Editing a minibinder against invasion protein IalB

The target was invasion protein IalB from Rhodothalassium salexigens, or possibly one domain of it. Its site was a stretch of beta sheet bearing aromatic and aliphatic side chains, bordered by loops and charged residues.

Target sequence: MAAALGVALMTPAPAAEAQSVKQKHLLGSYKDWDAMRALYSDGSKVCFMVSQPDKWQASRKNVTRGDIYILVSHKPSLKIRDEVNIDVGYPLKDGSTVRATIDGKTSFEMFTQGDGAWNYDAKADSKMVQAMKRGLKLVVTGTSSRGTRTTDTYSLSGFTAAHNAISDACGM

Starting binder sequence: MSREERNKRFYKAMREELREARRELRRERASGGSSSPSRRREEFLEFLEIFLEFRYNALLAEEEEE

Predicted complex (target, then binder):
Amino acid sequence: MAAALGVALMTPAPAAEAQSVKQKHLLGSYKDWDAMRALYSDGSKVCFMVSQPDKWQASRKNVTRGDIYILVSHKPSLKIRDEVNIDVGYPLKDGSTVRATIDGKTSFEMFTQGDGAWNYDAKADSKMVQAMKRGLKLVVTGTSSRGTRTTDTYSLSGFTAAHNAISDACGM
Amino acid sequence: MSREERNKRFYKAMREELREARRELRRERASGGSSSPSRRREEFLEFLEIFLEFRYNALLAEEEEE
């Protein structure tokens, strides 16, 4: 009498479930800064504030750029506070840094990847946020993969109010 | 792992998906003809939500590896 043995097929473990936005909520528009909260499917939240430059210049004519912005975000479930991300709207030159200067006085050198720039650690993020709370203008300079230099000027009007809104909304 | 290393991994993994998301939003903007400032702002915020969703999921996956 032959017993049929079932072979248990080893199925691959499912990929970690990607989270999606369930709700989004405008916390407010604070002069030149918008503040938002996103609620994800796992119940976690991300609070962020964003601005775009009021003007920019490039070292050559006829420059086409994607969206240009600065983003400050909190991700409390991941214990991330004040993550600063700048997007310059073009591929940054490999190995270059972006320099962010508040009121011509306080500067931050930010590492780059693709179109984006970030501070090297959370301590630099916190210092930059504190400088922006006290400042009037943020000037961001970058260099494209083709060598074009850009200078973007942001207003910090409304920065502190937006920052209070995202900090309150994320309990940070 | 350093933040710089983390962000290099994120961009490498997500570069094409983020590029496609930007192209898709631009195609929607172009197919709608002229757009109001309010509609352009909504499209920009929609891209930021996509970016942040990708970012959140990448960070979540890295935390689970630790």
């Amino acid at each position: 009498m032959a017993a049929a043995l079932g072979v248990a097929l080893m199925t691959p473990a499912p990929a970690a479930e990607a989270q999606s936005v369930k709700q989004k909520h405008l916390l407010g528009s604070y002069k030149d800064w918008d503040a938002m909260r996103a609620l994800y499917s796992d119940g976690s939240k991300v609070c962020f504030m964003v601005s775009q430059p009021d003007k920019w210049q490039a070292s050559r004519k006829n420059v086409t750029r994607g969206d240009i912005y600065i983003l400050v975000s909190h991700k409390p479930s991941l214990k991330i506070r004040d993550e600063v991300n700048i997007d310059v709207g073009y591929p940054l030159k490999d190995g270059s840094t972006v320099r962010a200067t508040i009121d011509g006085k306080t500067s931050f050198e930010m590492f780059t990847q693709g179109d984006g720039a970030w501070n090297y650690d959370a301590k630099a993020d916190s210092k930059m946020v504190q400088a922006m709370k006290r400042g009037l203008k943020l000037v961001v300079t970058g260099t494209s993969s083709r060598g074009t230099r850009t200078t973007d000027t942001y207003s910090l009007s409304g920065f502190t109010a937006a920052h209070n809104a995202i900090s309150d909304a994320c309990g940070m | 792992m350093s933040r710089e290393e983390r962000n290099k991994r994120f961009y490498k993994a997500m570069r094409e998906e983020l590029r496609e998301a930007r192209r898709e939003l631009r195609r929607e903007r172009a197919s709608g003809g002229s757009s109001s400032p309010s509609r352009r702002r909504e499209e920009f915020l929609e891209f930021l939500e996509i970016f942040l969703e990708f970012r959140y999921n990448a960070l979540l996956a890295e935390e689970e590896e630790e």

The 66-residue minibinder met this site with two helices. Helix 1 lay against target F111, Q113 and W118. Helix 2 crossed the sheet over target F48, V50, Y69 and L71, continuing toward Y40 and L78. Every structure and binding effect described here was predicted by computation, not measured.

Each variant carried one edit to the current lead, meaning the best design so far, and was compared with it.

The first variant, R22K, changed a helix 1 arginine that only grazed target D67. Predicted binding was greatly reduced, and the starting design remained the current lead. No reliable bound arrangement emerged. Lysine keeps the charge but has less reach, which may have mattered, although so faint a contact hardly explains the loss.

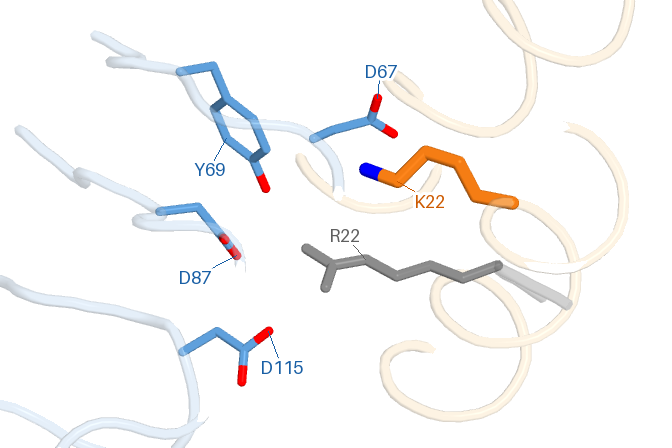
R22K near target D67, Y69 and D115, with the old side chain in gray, the new one in orange and target residues in blue. Here and below, any dashes link polar atoms that lie close in one sampled model; a bond that most other predictions lack is treated as absent in the text.

R41E reversed the charge of a helix 2 residue that hydrogen-bonded to target S29 and formed a salt bridge with target D34. The variant underperformed badly in silico and was dropped. The binder could not be placed with confidence, probably because glutamate turned an attraction to the aspartate into a repulsion.

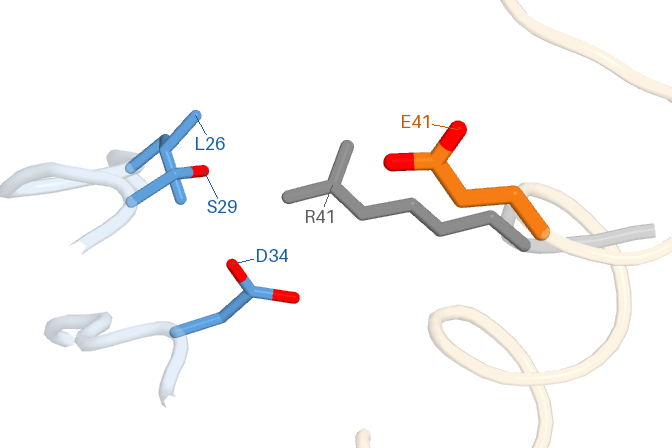
R41E beside target L26, S29 and D34.

F51Y added a hydroxyl to a helix 2 ring that rested on target L71. Predicted binding fell steeply, so phenylalanine stayed. The modelled complex was too uncertain to inspect, but burying a hydroxyl without a hydrogen-bond partner is costly, and this nonpolar contact may have offered none.

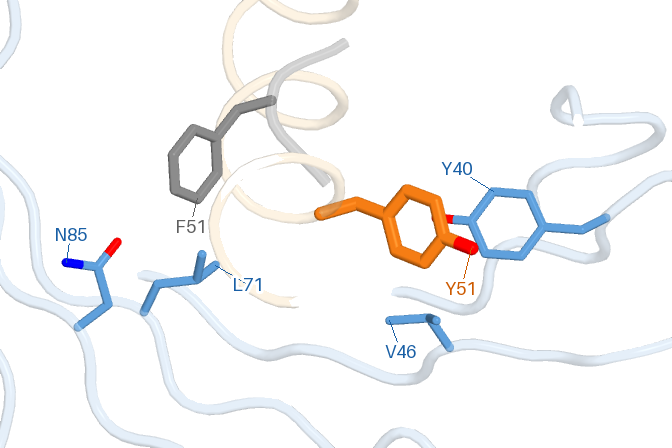
F51Y with target V46, L71 and N85.

R3I replaced an arginine near the start of helix 1. It had lain against target F111, Y120 and D121, hydrogen-bonded to the backbone of N119 and paired with D125. This edit sharply reduced predicted binding and was discarded. No dependable structure resulted. Isoleucine offers nonpolar surface, but presumably could not make up for the hydrogen bond and salt bridge.

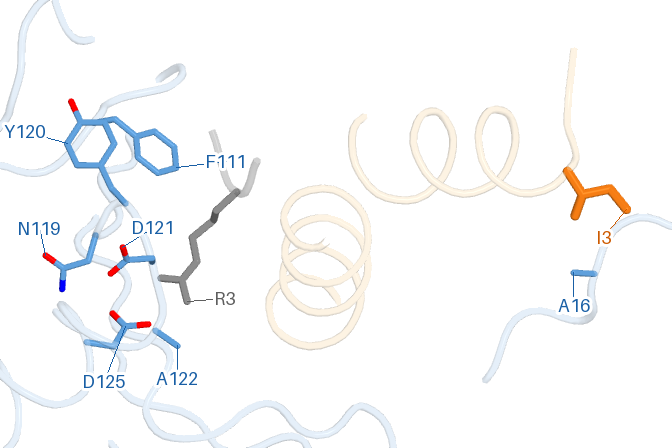
R3I among target F111, N119, D121 and D125.

One helical turn along, N7R exchanged an asparagine that sat against target F111 and W118. The current lead outperformed this variant by a wide margin in silico. With the binder's placement uncertain, one can only infer that a flexible, charged side chain suited this aromatic patch poorly.

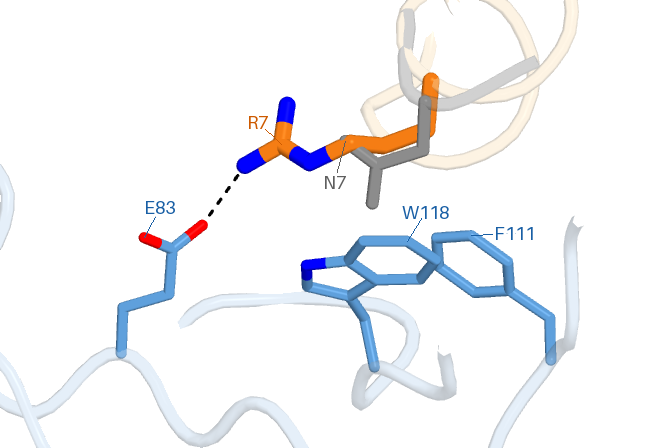
N7R facing target E83, F111 and W118.

Near the end of helix 2, E63R altered a glutamate that made only glancing contact with target L78. Predicted binding improved, and the variant became the current lead. The arginine lay against target L78 and hydrogen-bonded to its backbone. The gain plausibly arose because arginine combines a long aliphatic stem with a tip that donates hydrogen bonds, which a charged glutamate cannot do.

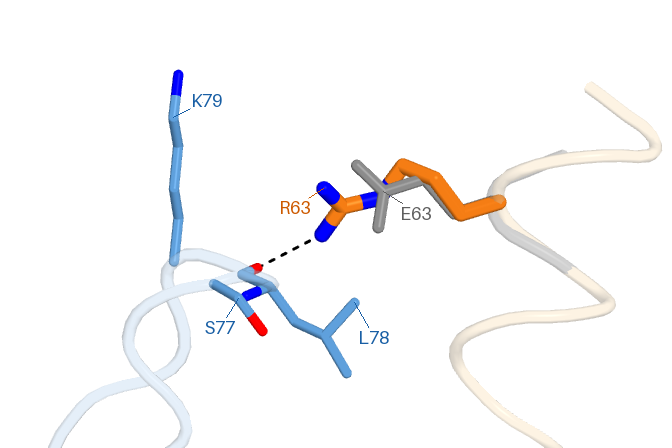
E63R next to target S77, L78 and K79.

L60Q put a polar side chain in place of a helix 2 leucine that brushed target E17, Q19 and L78. Predicted binding was essentially unchanged, and the edit was not kept. Glutamine made similarly light contact with target Q19, D42 and L78, suggesting that neither side chain contributed much.

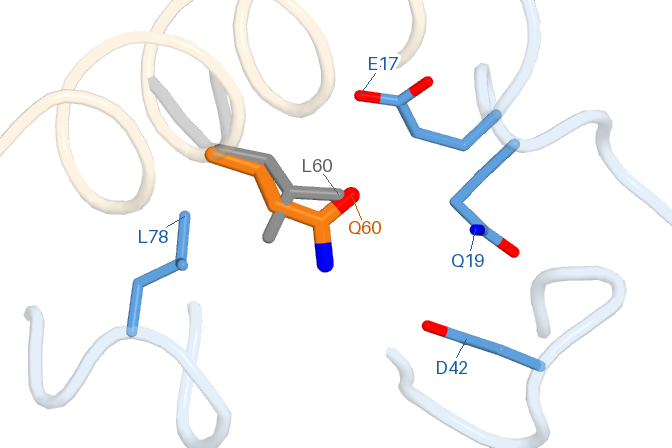
L60Q near target E17, Q19, D42 and L78.

E4R reversed the charge of a helix 1 glutamate that leaned on target F111. The variant performed about as well as the current lead in silico and did not replace it. Arginine leaned on the same ring, so the contact probably depended on the aliphatic stem that both residues share.

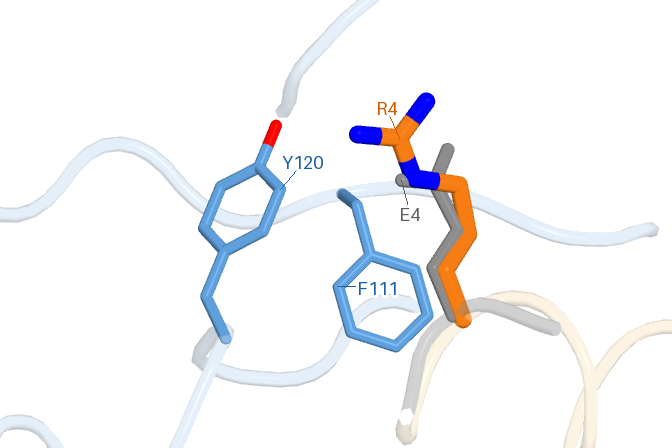
E4R beside target F111 and Y120.

F44A removed a helix 2 ring that nestled among target V50, Q52, D67 and Y69. A large reduction in predicted binding followed, and the edit was set aside. The prediction gave no trustworthy arrangement. Alanine's methyl group was likely too small to cover the surface that the ring had occupied.

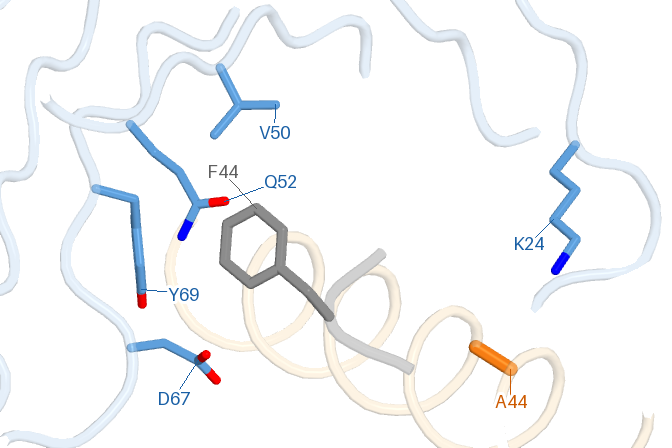
F44A with target V50, Q52, D67 and Y69.

L52W enlarged a helix 2 leucine that contacted target F48 and L71 while its backbone hydrogen-bonded to target Y40. This variant heavily underperformed in silico, so leucine was retained. Its position on the target was unresolved. Tryptophan is also hydrophobic, but its rigid rings may have been too bulky to fit between helix and sheet.

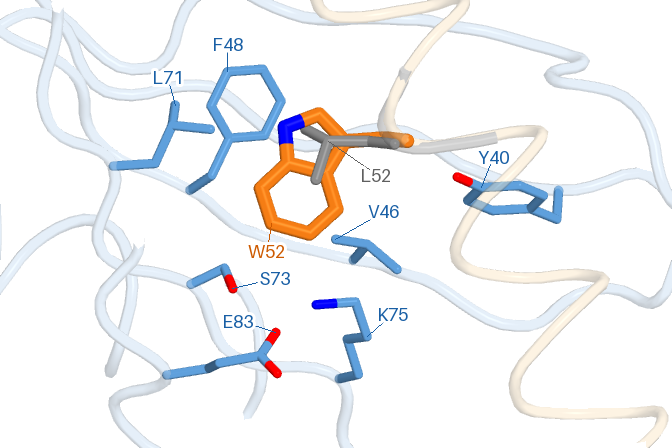
L52W among target Y40, V46, F48 and L71.

R3T returned to the helix 1 arginine, which in the current lead touched target F111 and D121, bonded to the N119 backbone and formed a salt bridge with D125. Predicted binding was severely reduced, and arginine stayed. No convincing complex emerged. Since polar threonine and nonpolar isoleucine both fared poorly, the position seemed to need arginine's length, its charge or both.

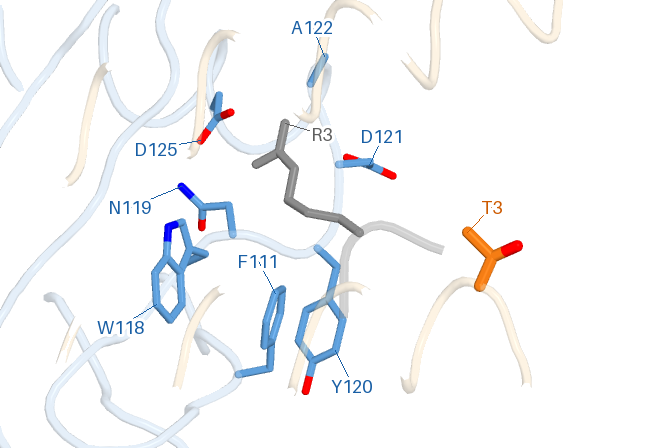
R3T near target F111, N119, D121 and D125.

N7W placed a large aromatic residue where the helix 1 asparagine met target F111 and W118. The variant outperformed the current lead in silico and took its place, carrying E63R along. Tryptophan kept those contacts and also reached target E83. Elsewhere, binder R3 gained a hydrogen bond to the backbone of target D121, while binder Y11 gained contact with target G114 and a hydrogen bond to the D115 backbone. A broad, flat ring probably matched the aromatic patch and helped seat the helix. Given N7R, added size alone was an unlikely explanation.

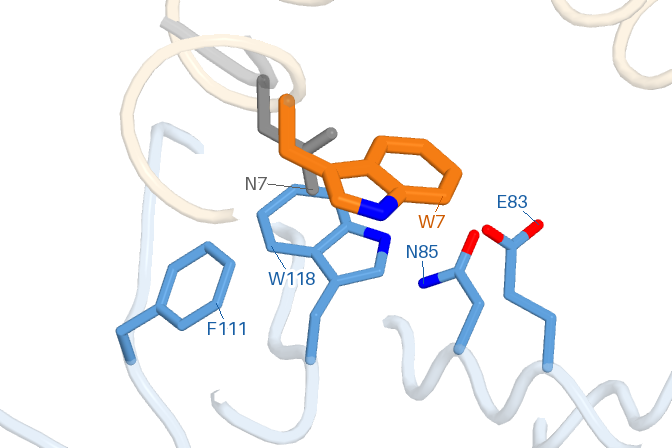
N7W facing target E83, N85, F111 and W118.

Y56I replaced a helix 2 tyrosine that lay against target Q19, Y40 and L78 and hydrogen-bonded to D42, S44 and S77. Predicted binding dropped sharply, and the edit was rejected. Isoleucine found no consistent contact, and the binder shifted. Binder R3 lost its bond to the target D121 backbone, binder K12 left target Q113, and binder E49 lost its salt bridge to target K24. Tyrosine's ring and hydroxyl thus appeared to help position the whole binder.

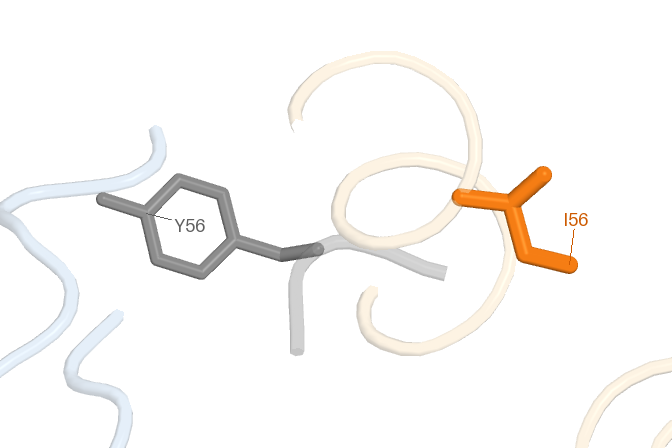
Y56I with the two binders superimposed.

E53L made a helix 2 position nonpolar. The glutamate had touched target S20, with its backbone hydrogen-bonded to target Y40. The edit improved predicted binding and joined N7W and E63R in the current lead. Leucine preserved those interactions and added packing against target Q19 and Y40. Covering the tyrosine ring apparently outweighed losses nearby: binder E49 gave up its packing and salt bridge with target K24, and binder L52 its backbone hydrogen bond to target Y40.

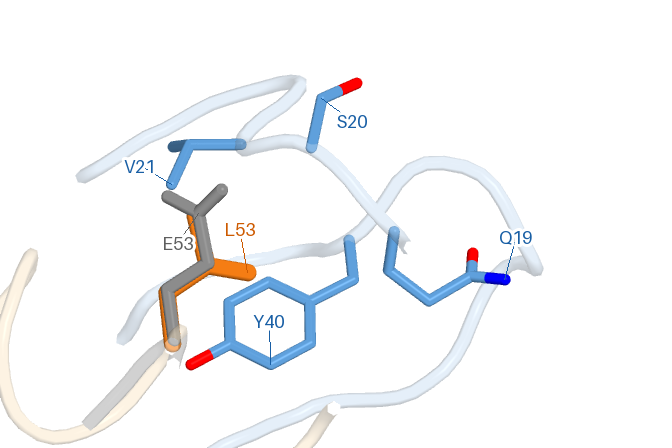
E53L beside target Q19, S20, V21 and Y40.

Y11R changed a helix 1 tyrosine that rested on target Q113, G114 and W118 and hydrogen-bonded to the backbone of D115. In silico, the variant fell far short of the current lead, which stood. Arginine retained only the contact with target Q113, and binder R26 lost its salt bridge to target D67. A flexible chain probably could not reproduce the fit of a flat ring against this loop.

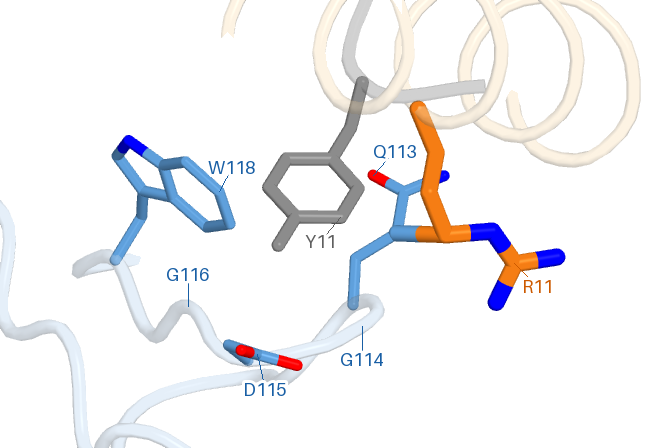
Y11R along target Q113, G114, D115 and W118.

R55F exchanged a helix 2 arginine that had paired with target E83 in the starting design but now only skimmed target K75. Predicted binding was greatly reduced, and the edit was not carried forward. Phenylalanine packed against target F48, but the binder moved. Binder R3 lost its hydrogen bond to the target D121 backbone, binder R26 its salt bridge to target D67, and binder L59 its contact with target K75. Accommodating the ring may have pulled the rest of the interface out of register.

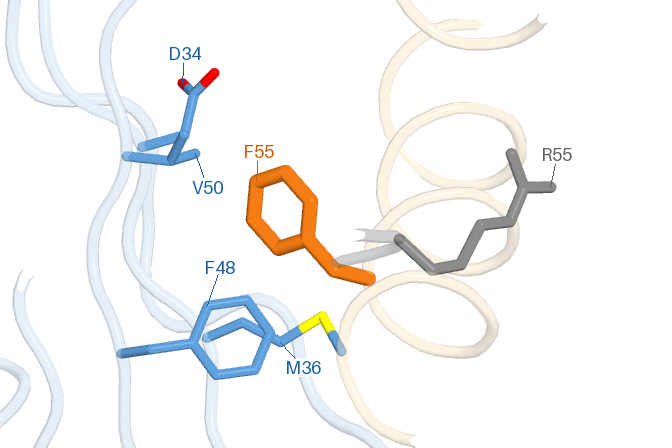
R55F with the two binders superimposed, near target M36, F48 and V50.

The best design overall combined N7W, E53L and E63R. It far outperformed the starting design in silico, and its interface was predicted with confidence.

Final binder sequence: MSREERWKRFYKAMREELREARRELRRERASGGSSSPSRRREEFLEFLEIFLLFRYNALLAEREEE

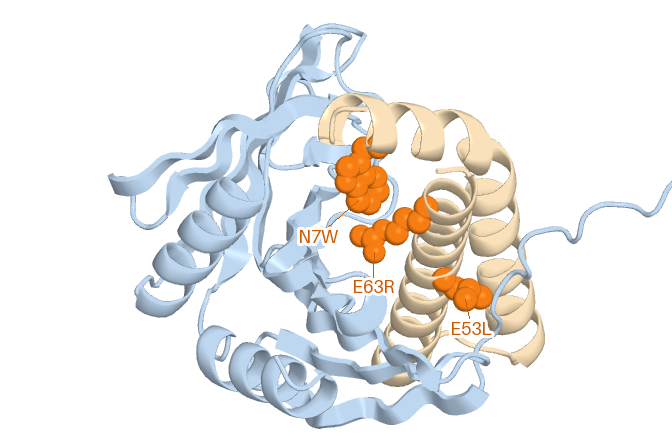
The final complex, with the target in pale blue, the binder in pale orange and the side chains changed by N7W, E53L and E63R as orange spheres.

Taken together, the predictions favored a closely fitted nonpolar face on helix 2. It comprised binder F44 against target V50 and Y69, binder F51 and L52 around target L71, and leucine at binder position 53 against target Y40. Binder L48 also lay on this face but was never edited. Toward the loops, they favored aromatic binder residues: tryptophan at 7 against target F111 and W118, and tyrosines at 11 and 56 that both packed and hydrogen-bonded. Around the edges, they favored arginines at binder positions 3, 22 and 41, facing target D125, D67 and D34 respectively, and at 63, reaching the backbone of target L78.

Binder positions 4 and 60 each tolerated the one edit tried. Elsewhere on the binder, the predictions argued against shrinking F44, enlarging L52, adding a hydroxyl to F51, putting arginine at 7, removing the rings at 11 and 56, or giving up the arginines at 3, 22, 41 and 55, even where their contacts looked slight.